Design review: a minibinder against a BNR/Asp-box repeat protein

The target is a BNR/Asp-box repeat protein from Chloroflexota, and the sequence used may be a single domain of it: MSWIGPEPDGFAIMPASVRIARPGLPDAHRIVTAIRCRGAAEGGAERAWIDLYTSDDEGESWQYMGRPVAHTGSWGNPPALIGIAGQPAGLCLTYGYRDAPYGIRARLSRDGGETWGVERVLRANGGNRDLGYPRTVQRSDGRFVTVYYFNDAPDGERYIAATIWD
The starting design is a 77-residue minibinder: MARIDGHYPVLVEAEAAEVDADDDDGGRRYRNFRVTLRSTDNPDDVMELDPDDDDDAEVIEAVVRVVDEPADDDEDS

This is the structural model for those sequences.
């Protein structure tokens, strides 16, 4: 039985999962899980990233697939992960970025998370790290709507915002 | 509502759902929840989401989940 997480070098929390078709086996399913990972860093700030795991047996065992996001900023932020309509192995991963420039970012995959496109910057004008925790949906016209906490001043209170993107 | 050329931020102006924290049913209930999107490029461009529209309903639910499940991950702050 496989485990999920970066043991012993840290810990993992707040996973997001989606079911996709298995590559090369369109009648079989794969669960893809993106997970927020944290570890200690020099200078006191938490190091954080996002790892990806897959299961081809309905969650009975898991295999590490990669690290689509090497840096999510100090303390990290939970990912959102959804499938992409019309793309059997398409994935949309969204997350908060908790170092300057504070913001919201995304990456897309067309191959079930094996490779990822360039990092997309949805917001870069956050004032402090109290942001993120996204949820993403895809509208029927194909555009994404990512909803999240945001702020725009160093001492600013967070509020709810969204980005409509494609 | 969004620009065709990519990233188009909007402010979400959600009237908070009244949260019923009555433990008898073990959960929260939402009342009078309304979601309005306001374009940052044109602040006069405001759209109230329609809960009877399938696309809008999914956005409303995403807003509810962001509001309803905040996690404080700054354990040492």
């Amino acid at each position: 039985m496989s485990w999920i997480g970066p043991e012993p070098d840290g810990f993992a929390i707040m996973p997001a999962s989606v079911r996709i078709a298995r590559p090369g086996l369109p009648d079989a399913h794969r669960i893809v899980t993106a997970i927020r990972c944290r570890g200690a860093a020099e200078g006191g700030a938490e190091r954080a990233w996002i790892d990806l795991y897959t299961s081809d047996d309905e969650g009975e065992s898991w295999q590490y697939m990669g690290r689509p996001v090497a840096h999510t900023g100090s303390w990290g932020n939970p990912p959102a992960l959804i499938g992409i309509a019309g793309q059997p192995a398409g994935l949309c991963l969204t997350y908060g970025y908790r170092d300057a420039p504070y913001g919201i970012r995304a990456r897309l995959s067309r191959d079930g998370g094996e490779t990822w496109g360039v990092e997309r910057v949805l917001r870069a004008n956050g004032g402090n790290r109290d942001l993120g925790y996204p949820r993403t949906v895809q509208r029927s016209d194909g555009r994404f709507v990512t909803v999240y906490y945001f702020n725009d001043a160093p001492d600013g209170e967070r509020y709810i915002a969204a980005t409509i993107w494609d | 509502m969004a620009r065709i050329d990519g990233h188009y931020p909007v402010l979400v102006e959600a009237e908070a759902a009244e949260v019923d924290a009555d433990d008898d049913d073990g959960g929260r209930r939402y009342r009078n929840f309304r979601v309005t999107l306001r374009s940052t490029d044109n602040p006069d461009d405001v759209m109230e989401l329609d809960p009877d529209d399938d696309d809008d309903a999914e956005v409303i639910e995403a807003v509810v989940r962001v509001v309803d499940e905040p996690a404080d991950d700054d354990e040492d702050s």
Every structure and every outcome below was computed by a structure prediction model, and none has been tested at the bench.

The first candidate carried A62L, a mutation on the binder's helix, and was compared with the starting design, the first incumbent. My guess is that A62L weakens binding, by a plain margin in the predictions, so the incumbent stayed. A62 had made only slight contact with the target's R135, V137 and V147. L62 pressed on all three and on T136, but the binder settled in a different position. Y8 and V10 lost their backbone hydrogen bonds to the target's I164 and A162, and P9 left R123. A2, R3 and I4 picked up contacts with R120, D166 and L122 in exchange. A likely reason is size: the larger side chain may not have fitted under the helix without moving the binder.

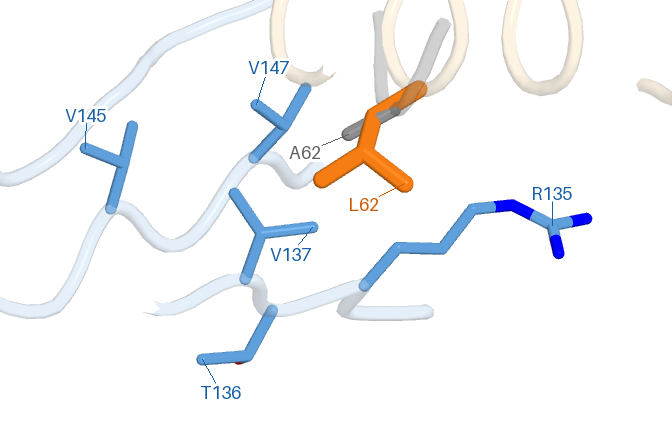
Close-up of A62L, with the old side chain in gray, the new one in orange and the target's R135, T136, V137, V145 and V147 in blue. Here and below, any dashes link polar atoms that lie close in one sampled model; the text follows the consensus of the predictions, so the two can differ.

The next candidate joined H7Y, in the loop before the first strand, to D55W, on the helix. As a result of H7Y + D55W, predicted affinity toward the target was lost by a wide margin, and the incumbent was kept. In the incumbent, H7 lay against the target's L122 and W165, while D55 touched R139 and S140 and hydrogen-bonded to S140, including its backbone. The model could not place this candidate reliably, so there were no new contacts to read. Tryptophan cannot stand in for aspartate's negative charge beside R139, which may have contributed, but the pair leaves the two mutations unseparated.

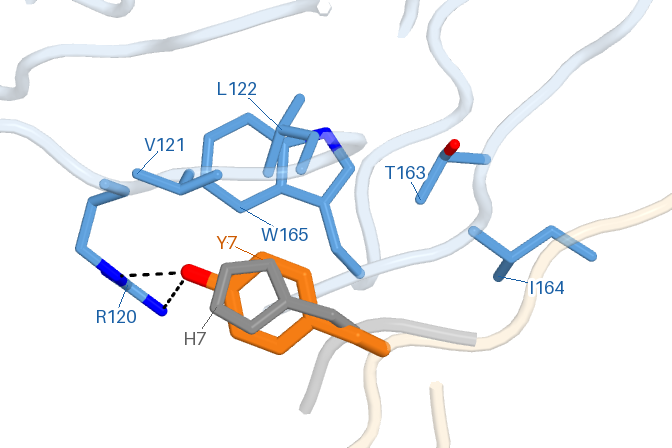
Close-up of H7Y, with the target's R120, V121, L122, T163, I164 and W165.

L37M, on the second strand, was then tried with R65S, on the helix. Following L37M + R65S, the complex with the target was predicted to be equally stable, and the incumbent was not replaced. L37 had only grazed the target's I164, and M37 only grazed A162. R65 had rested against R135, a residue of the same charge. S65 still touched R135 and added a hydrogen bond to it. Serine's polarity suits that arginine, which may be why the loss of a long side chain cost nothing visible.

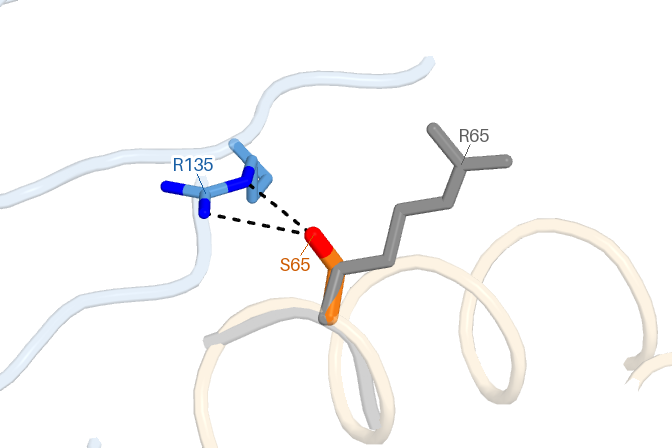
Close-up of R65S, with the target's R135.

The following candidate paired two helix mutations, D55P and E58R. My guess is that D55P + E58R weakens binding, and the predicted loss was large, so the incumbent stood. D55 had supplied the contacts with R139 and S140, and E58 had lain against the target's V137. The model gave no dependable placement for P55 or R58. Proline has no polar side chain with which to replace aspartate's hydrogen bonds to S140, a plausible part of the loss, though E58R changed at the same time.

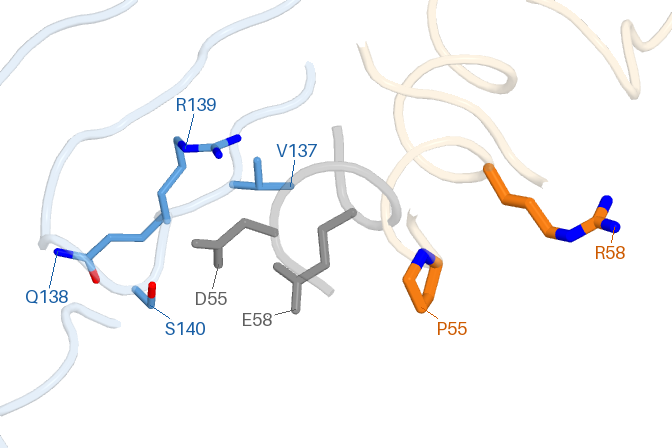
Close-up of D55P and E58R, laid onto the earlier design's pose, with the target's V137, Q138, R139 and S140.

D55H was tested alone. As a result of D55H, predicted affinity toward the target was lost, again by a wide margin, and the incumbent remained. Here only the aspartate facing R139 and S140 had changed, and once more no trustworthy placement came back. Histidine is polar but lacks aspartate's full negative charge, so it probably suits a site beside R139 less well. With no second mutation to share the blame, this result ties a large predicted loss to position 55 itself.

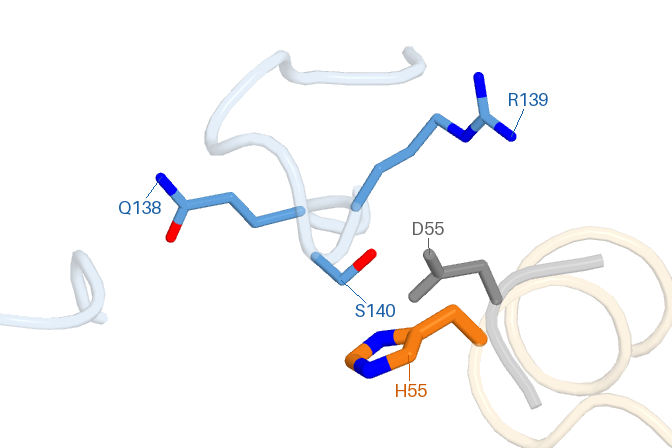
Close-up of D55H, with the target's Q138, R139 and S140.

P70L changed a residue near the end of the helix. Following P70L, the complex with the target was predicted to be equally stable, and the incumbent was retained. P70 had come only marginally near the target's Y149. L70 settled against Y149, R158 and I160, and its backbone hydrogen-bonded to R158. Meanwhile V66, one of the helix's busiest residues, lost both its packing on Y149 and its backbone hydrogen bond there. The new nonpolar contacts were probably offset by those losses.

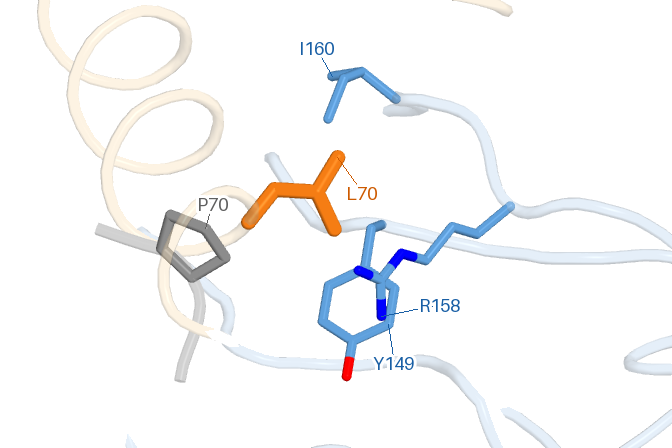
Close-up of P70L, with the target's Y149, R158 and I160.

The next candidate combined V12L, on the first strand, with A71H, near the end of the helix. My guess is that V12L + A71H leaves binding unchanged, since the prediction put it about level with the incumbent, which was kept. V12 had paired through its backbone with I160 and packed on I160, A161 and A162, whereas L12 held no lasting contact. A71 had touched only Y133, while H71 reached Y133, Y149 and R158 and hydrogen-bonded to R158. The binder moved much as it had with A62L, giving up the same Y8, P9 and V10 contacts. The polar contacts of H71 may have made up for what was lost, but the pair cannot show it.

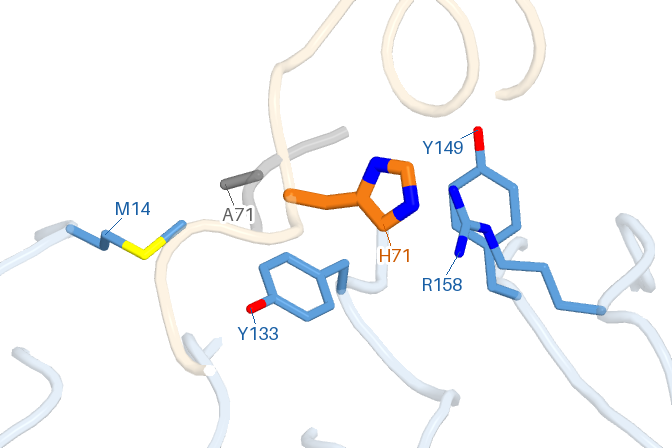
Close-up of A71H, with the target's M14, Y133, Y149 and R158.

E58I and V66I, both on the helix, came together next. As a result of E58I + V66I, predicted affinity toward the target was lost heavily, and the incumbent stayed in place. E58 had rested on V137. V66 had touched R135, V147, Y148, Y149 and I160, with a backbone hydrogen bond to Y149. The candidate could not be placed with confidence. Isoleucine is slightly larger than valine and may crowd so well-filled a spot, but E58I is an equally open suspect.

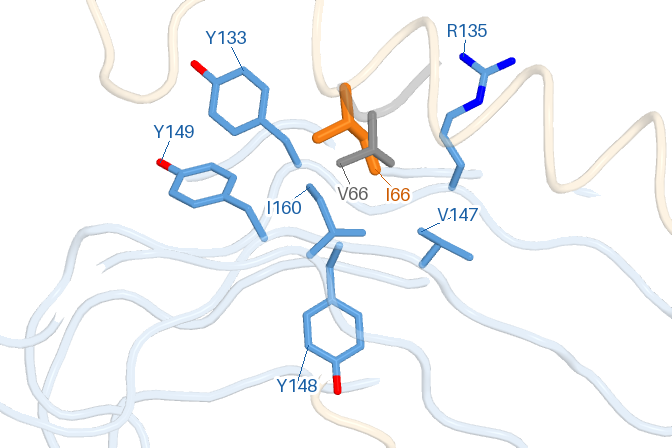
Close-up of V66I, with the target's Y133, R135, V147, Y148, Y149 and I160.

D56S and E58K, two more helix mutations, were tried as a pair. Following D56S + E58K, the complex with the target was predicted to be equally stable, and the incumbent was unchanged. D56 had formed a salt bridge with R139, and S56 formed no lasting contact. Its neighbor D55 took up a salt bridge with R139 instead. K58 still lay on V137, and its side chain hydrogen-bonded to the backbone of Q138. With a negative charge still paired to R139, the loss of D56 was probably covered.

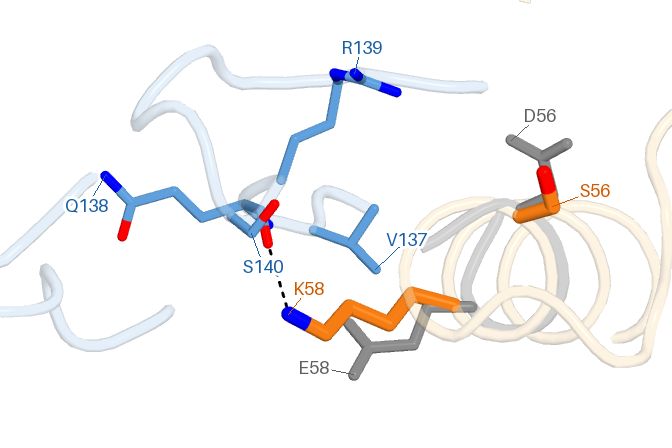
Close-up of D56S and E58K, with the target's V137, Q138, R139 and S140.

V12E put a charge on the first strand. My guess is that V12E weakens binding, and the predicted drop was large, so the incumbent held. V12 had sat against the target's I160, A161 and A162, all nonpolar, with a backbone hydrogen bond to I160. No reliable placement was found for E12. A charged side chain is poorly suited to such a nonpolar surface, which fits with V12L having been tolerated alongside A71H.

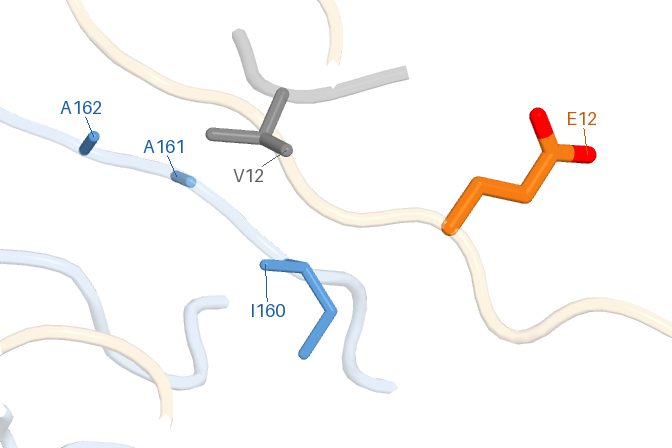
Close-up of V12E, laid onto the earlier design's pose, with the target's I160, A161 and A162.

Y8L, in the loop before the first strand, was combined with D56Y, on the helix. As a result of Y8L + D56Y, predicted affinity toward the target was lost by a wide margin, and the incumbent was kept. Y8 had paired backbone to backbone with I164, and D56 had bridged to R139. Neither new residue could be placed dependably. Tyrosine at 56 is far bulkier than the serine tolerated there and has no negative charge, which may have hurt, but Y8L could equally be responsible.

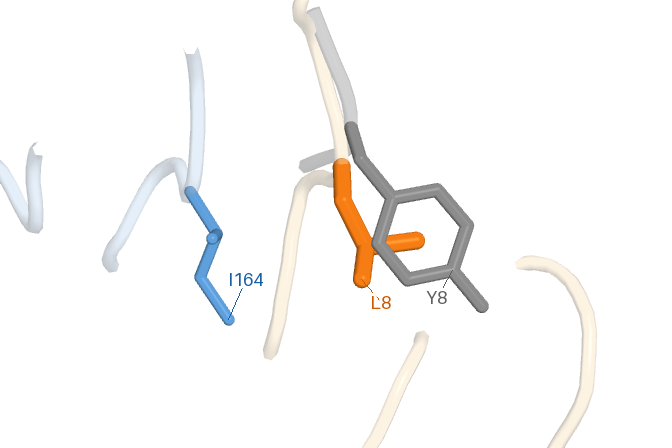
Close-up of Y8L, with the target's I164.

I4A trimmed a side chain in the loop near the binder's start. Following I4A, the complex with the target was predicted to be equally stable, and the incumbent went forward as before. Neither I4 nor A4 held any lasting contact with the target. H7 gained a side-chain hydrogen bond to the backbone of V121, with no visible benefit. A side chain that touched nothing probably had little to lose by shrinking.

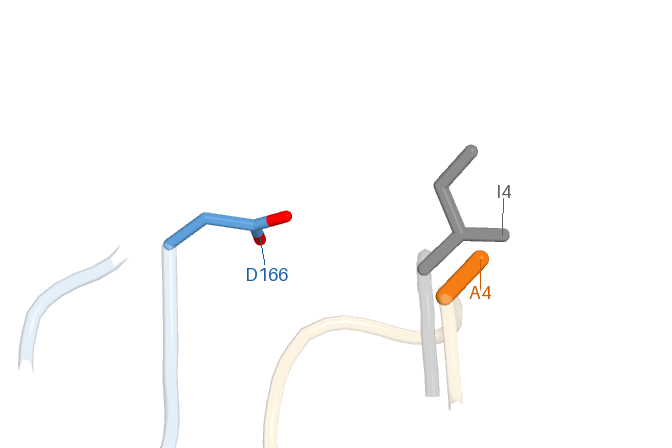
Close-up of I4A, with the target's D166.

L11A, on the first strand, was tried with V63N, on the helix. My guess is that L11A + V63N weakens binding, with a large predicted loss, so the incumbent stayed. L11 had packed on the target's Y159 and V63 on V147. The model offered no dependable placement for the pair. Both mutations reduced nonpolar contact, one by size and one by polarity, which may explain the loss without dividing it between them.

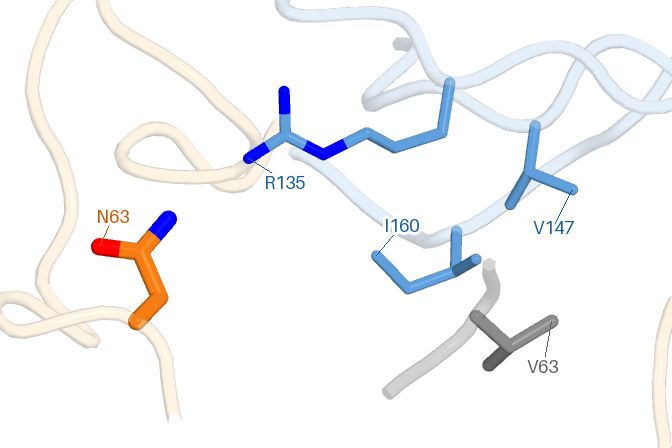
Close-up of V63N, laid onto the earlier design's pose, with the target's R135, V147 and I160.

D5P changed another residue in the loop near the binder's start. As a result of D5P, predicted affinity toward the target was gained, by a plain margin, and this candidate became the new incumbent. D5 had held no lasting contact, and P5 came only faintly near D166. The contacts therefore do not explain the gain. Removing a negative charge from the neighborhood of D166 may have helped.

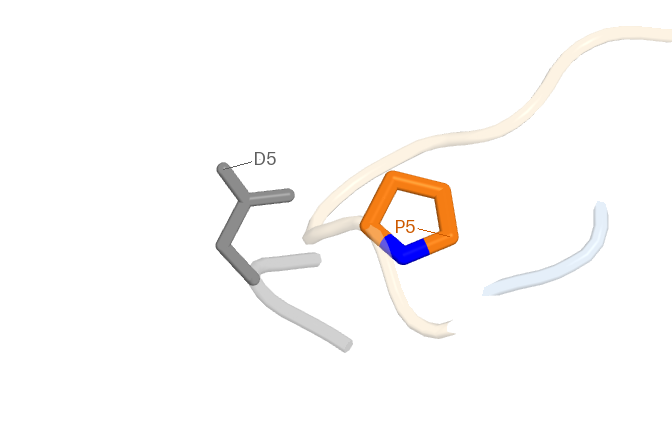
Close-up of D5P, with no target residue close enough to be drawn.

D56W was tested alone on the new incumbent. Following D56W, the complex with the target was predicted to be much less stable, and the D5P design remained the incumbent. W56 packed on R139 in place of D56's salt bridge, and D55 again took up a salt bridge with that arginine. The same compensation had accompanied D56S, so these contacts do not account for the large loss. The sheer size of tryptophan is a possible cause.

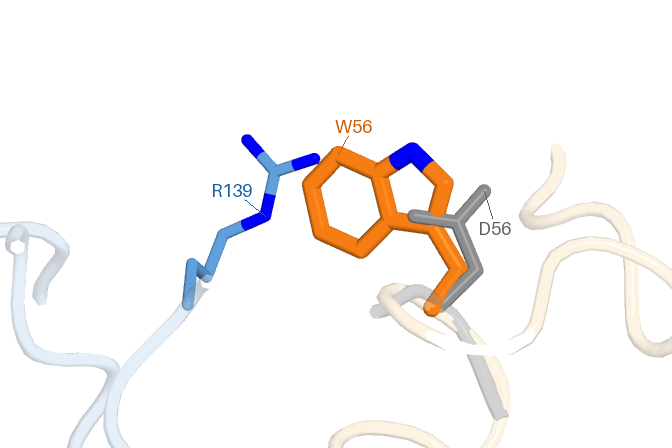
Close-up of D56W, with the target's R139.

Y8W, in the loop, was then joined to E69V, on the helix. My guess is that Y8W + E69V weakens binding, and the predicted loss was large, so the incumbent stayed. W8 kept both the backbone hydrogen bond to I164 and the packing on it. E69 had formed a salt bridge with R135, while V69 packed on Y133 and Y149. Loss of that charge pair may have mattered, but the contacts do not settle which mutation did the harm.

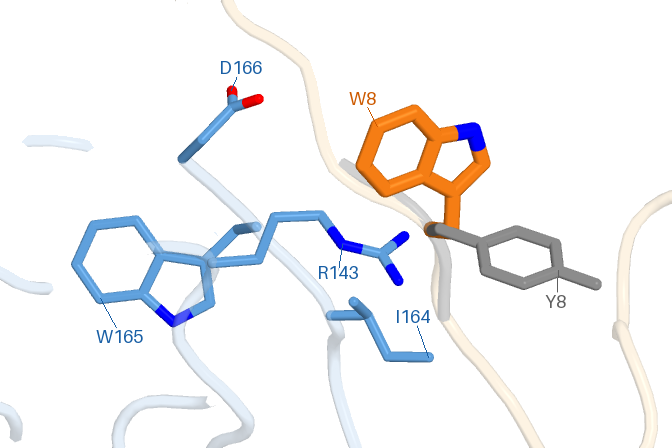
Close-up of Y8W, with the target's R143, I164, W165 and D166.

Y8W returned with G6Q, its near neighbor in the loop. As a result of G6Q + Y8W, predicted affinity toward the target was lost by a plain margin, and the incumbent was kept. G6 had skimmed I164, W165 and D166, and Q6 did little more, adding a faint approach to R143. W8 still packed on I164 but lost the backbone hydrogen bond. The added bulk at both positions may have disturbed that pairing.

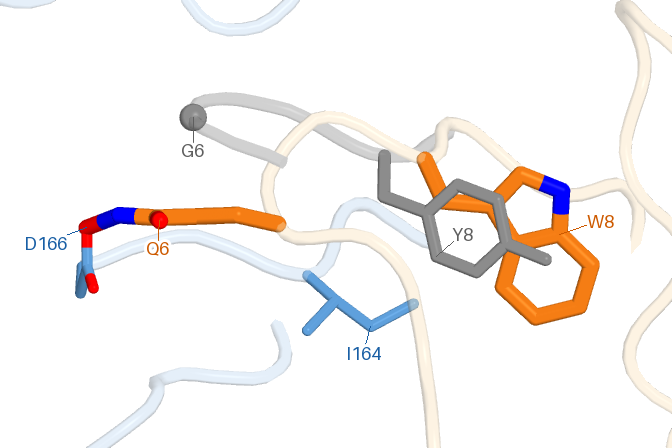
Close-up of G6Q and Y8W, with the target's I164 and D166.

E69V and P70L, adjacent on the helix, were combined. Following E69V + P70L, the complex with the target was predicted to be more stable, by a plain margin, and this candidate became the incumbent. The salt bridge from E69 to R135 was gone. V69 packed on Y133 and Y149, and L70, where P70 had held no lasting contact, packed on Y149, R158 and I160. The binder also shifted: Y8 gave up its backbone bond to I164 but packed on R143 and W165 and hydrogen-bonded to R143. Two nonpolar side chains against the tyrosines and I160 probably outweighed one lost charge pair. P70L alone had brought no gain on the starting design, and E69V was never tried alone.

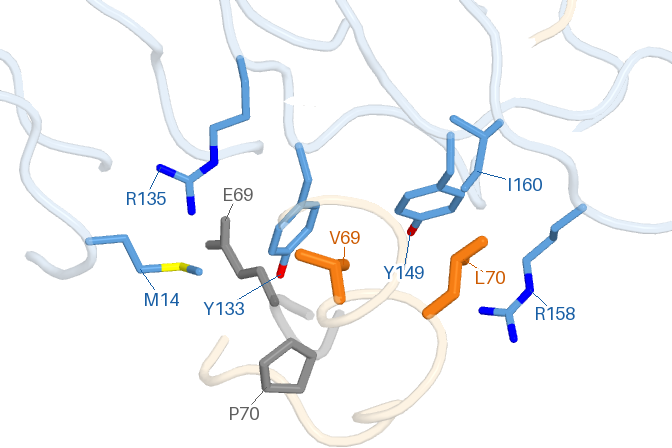
Close-up of E69V and P70L, with the target's M14, Y133, R135, Y149, R158 and I160.

The best design overall was this one, carrying D5P + E69V + P70L and predicted to be far better than the start: MARIPGHYPVLVEAEAAEVDADDDDGGRRYRNFRVTLRSTDNPDDVMELDPDDDDDAEVIEAVVRVVDVLADDDEDS

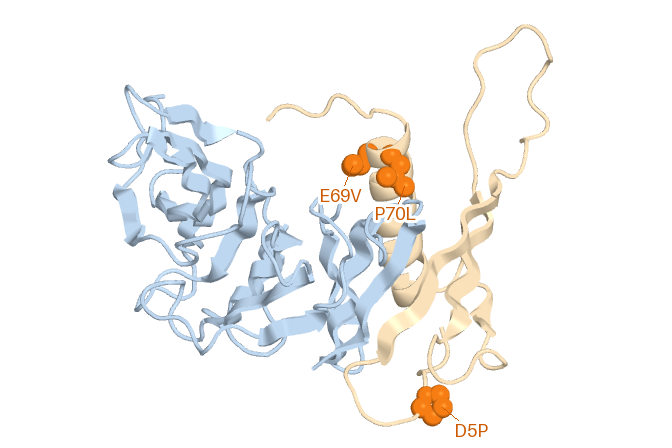
The whole final complex, with the target in pale blue, the binder in pale orange and the side chains that differ from the start shown as orange spheres.

What this target wants, as far as the predictions favor anything, is a strand paired along I160 to I164 and a helix that is nonpolar in the middle and acidic at its start. In the final design V10, V12 and A14 paired through their backbones with I164, A162 and I160, two residues along from the starting alignment. Shifts in position accompanied worse, level and better outcomes, so a shift alone says little. Position 12 should stay nonpolar, and a charge there should be avoided.

On the helix, D55 is the clearest residue to keep: it faces R139 and S140, and every replacement fared far worse, including histidine alone. Position 56 tolerated serine alongside E58K, but tryptophan alone did badly, so large aromatics are best avoided. Position 58 accepted lysine in that same pair, while arginine and isoleucine appeared only in losing pairs. A62 should stay small. V59, V63, V66 and V67 line the nonpolar middle against V145, V147 and I160, and valine is the safe choice, though 63 and 66 were changed only in pairs and 59 and 67 never.

Toward the helix's end, valine at 69 with leucine at 70 is favored against Y133, Y149 and I160, as a pair rather than as two proven single gains. Tyrosine is the cautious choice at 8, since leucine and tryptophan appeared only in losing pairs. Proline at 5 is favored for reasons the contacts leave open.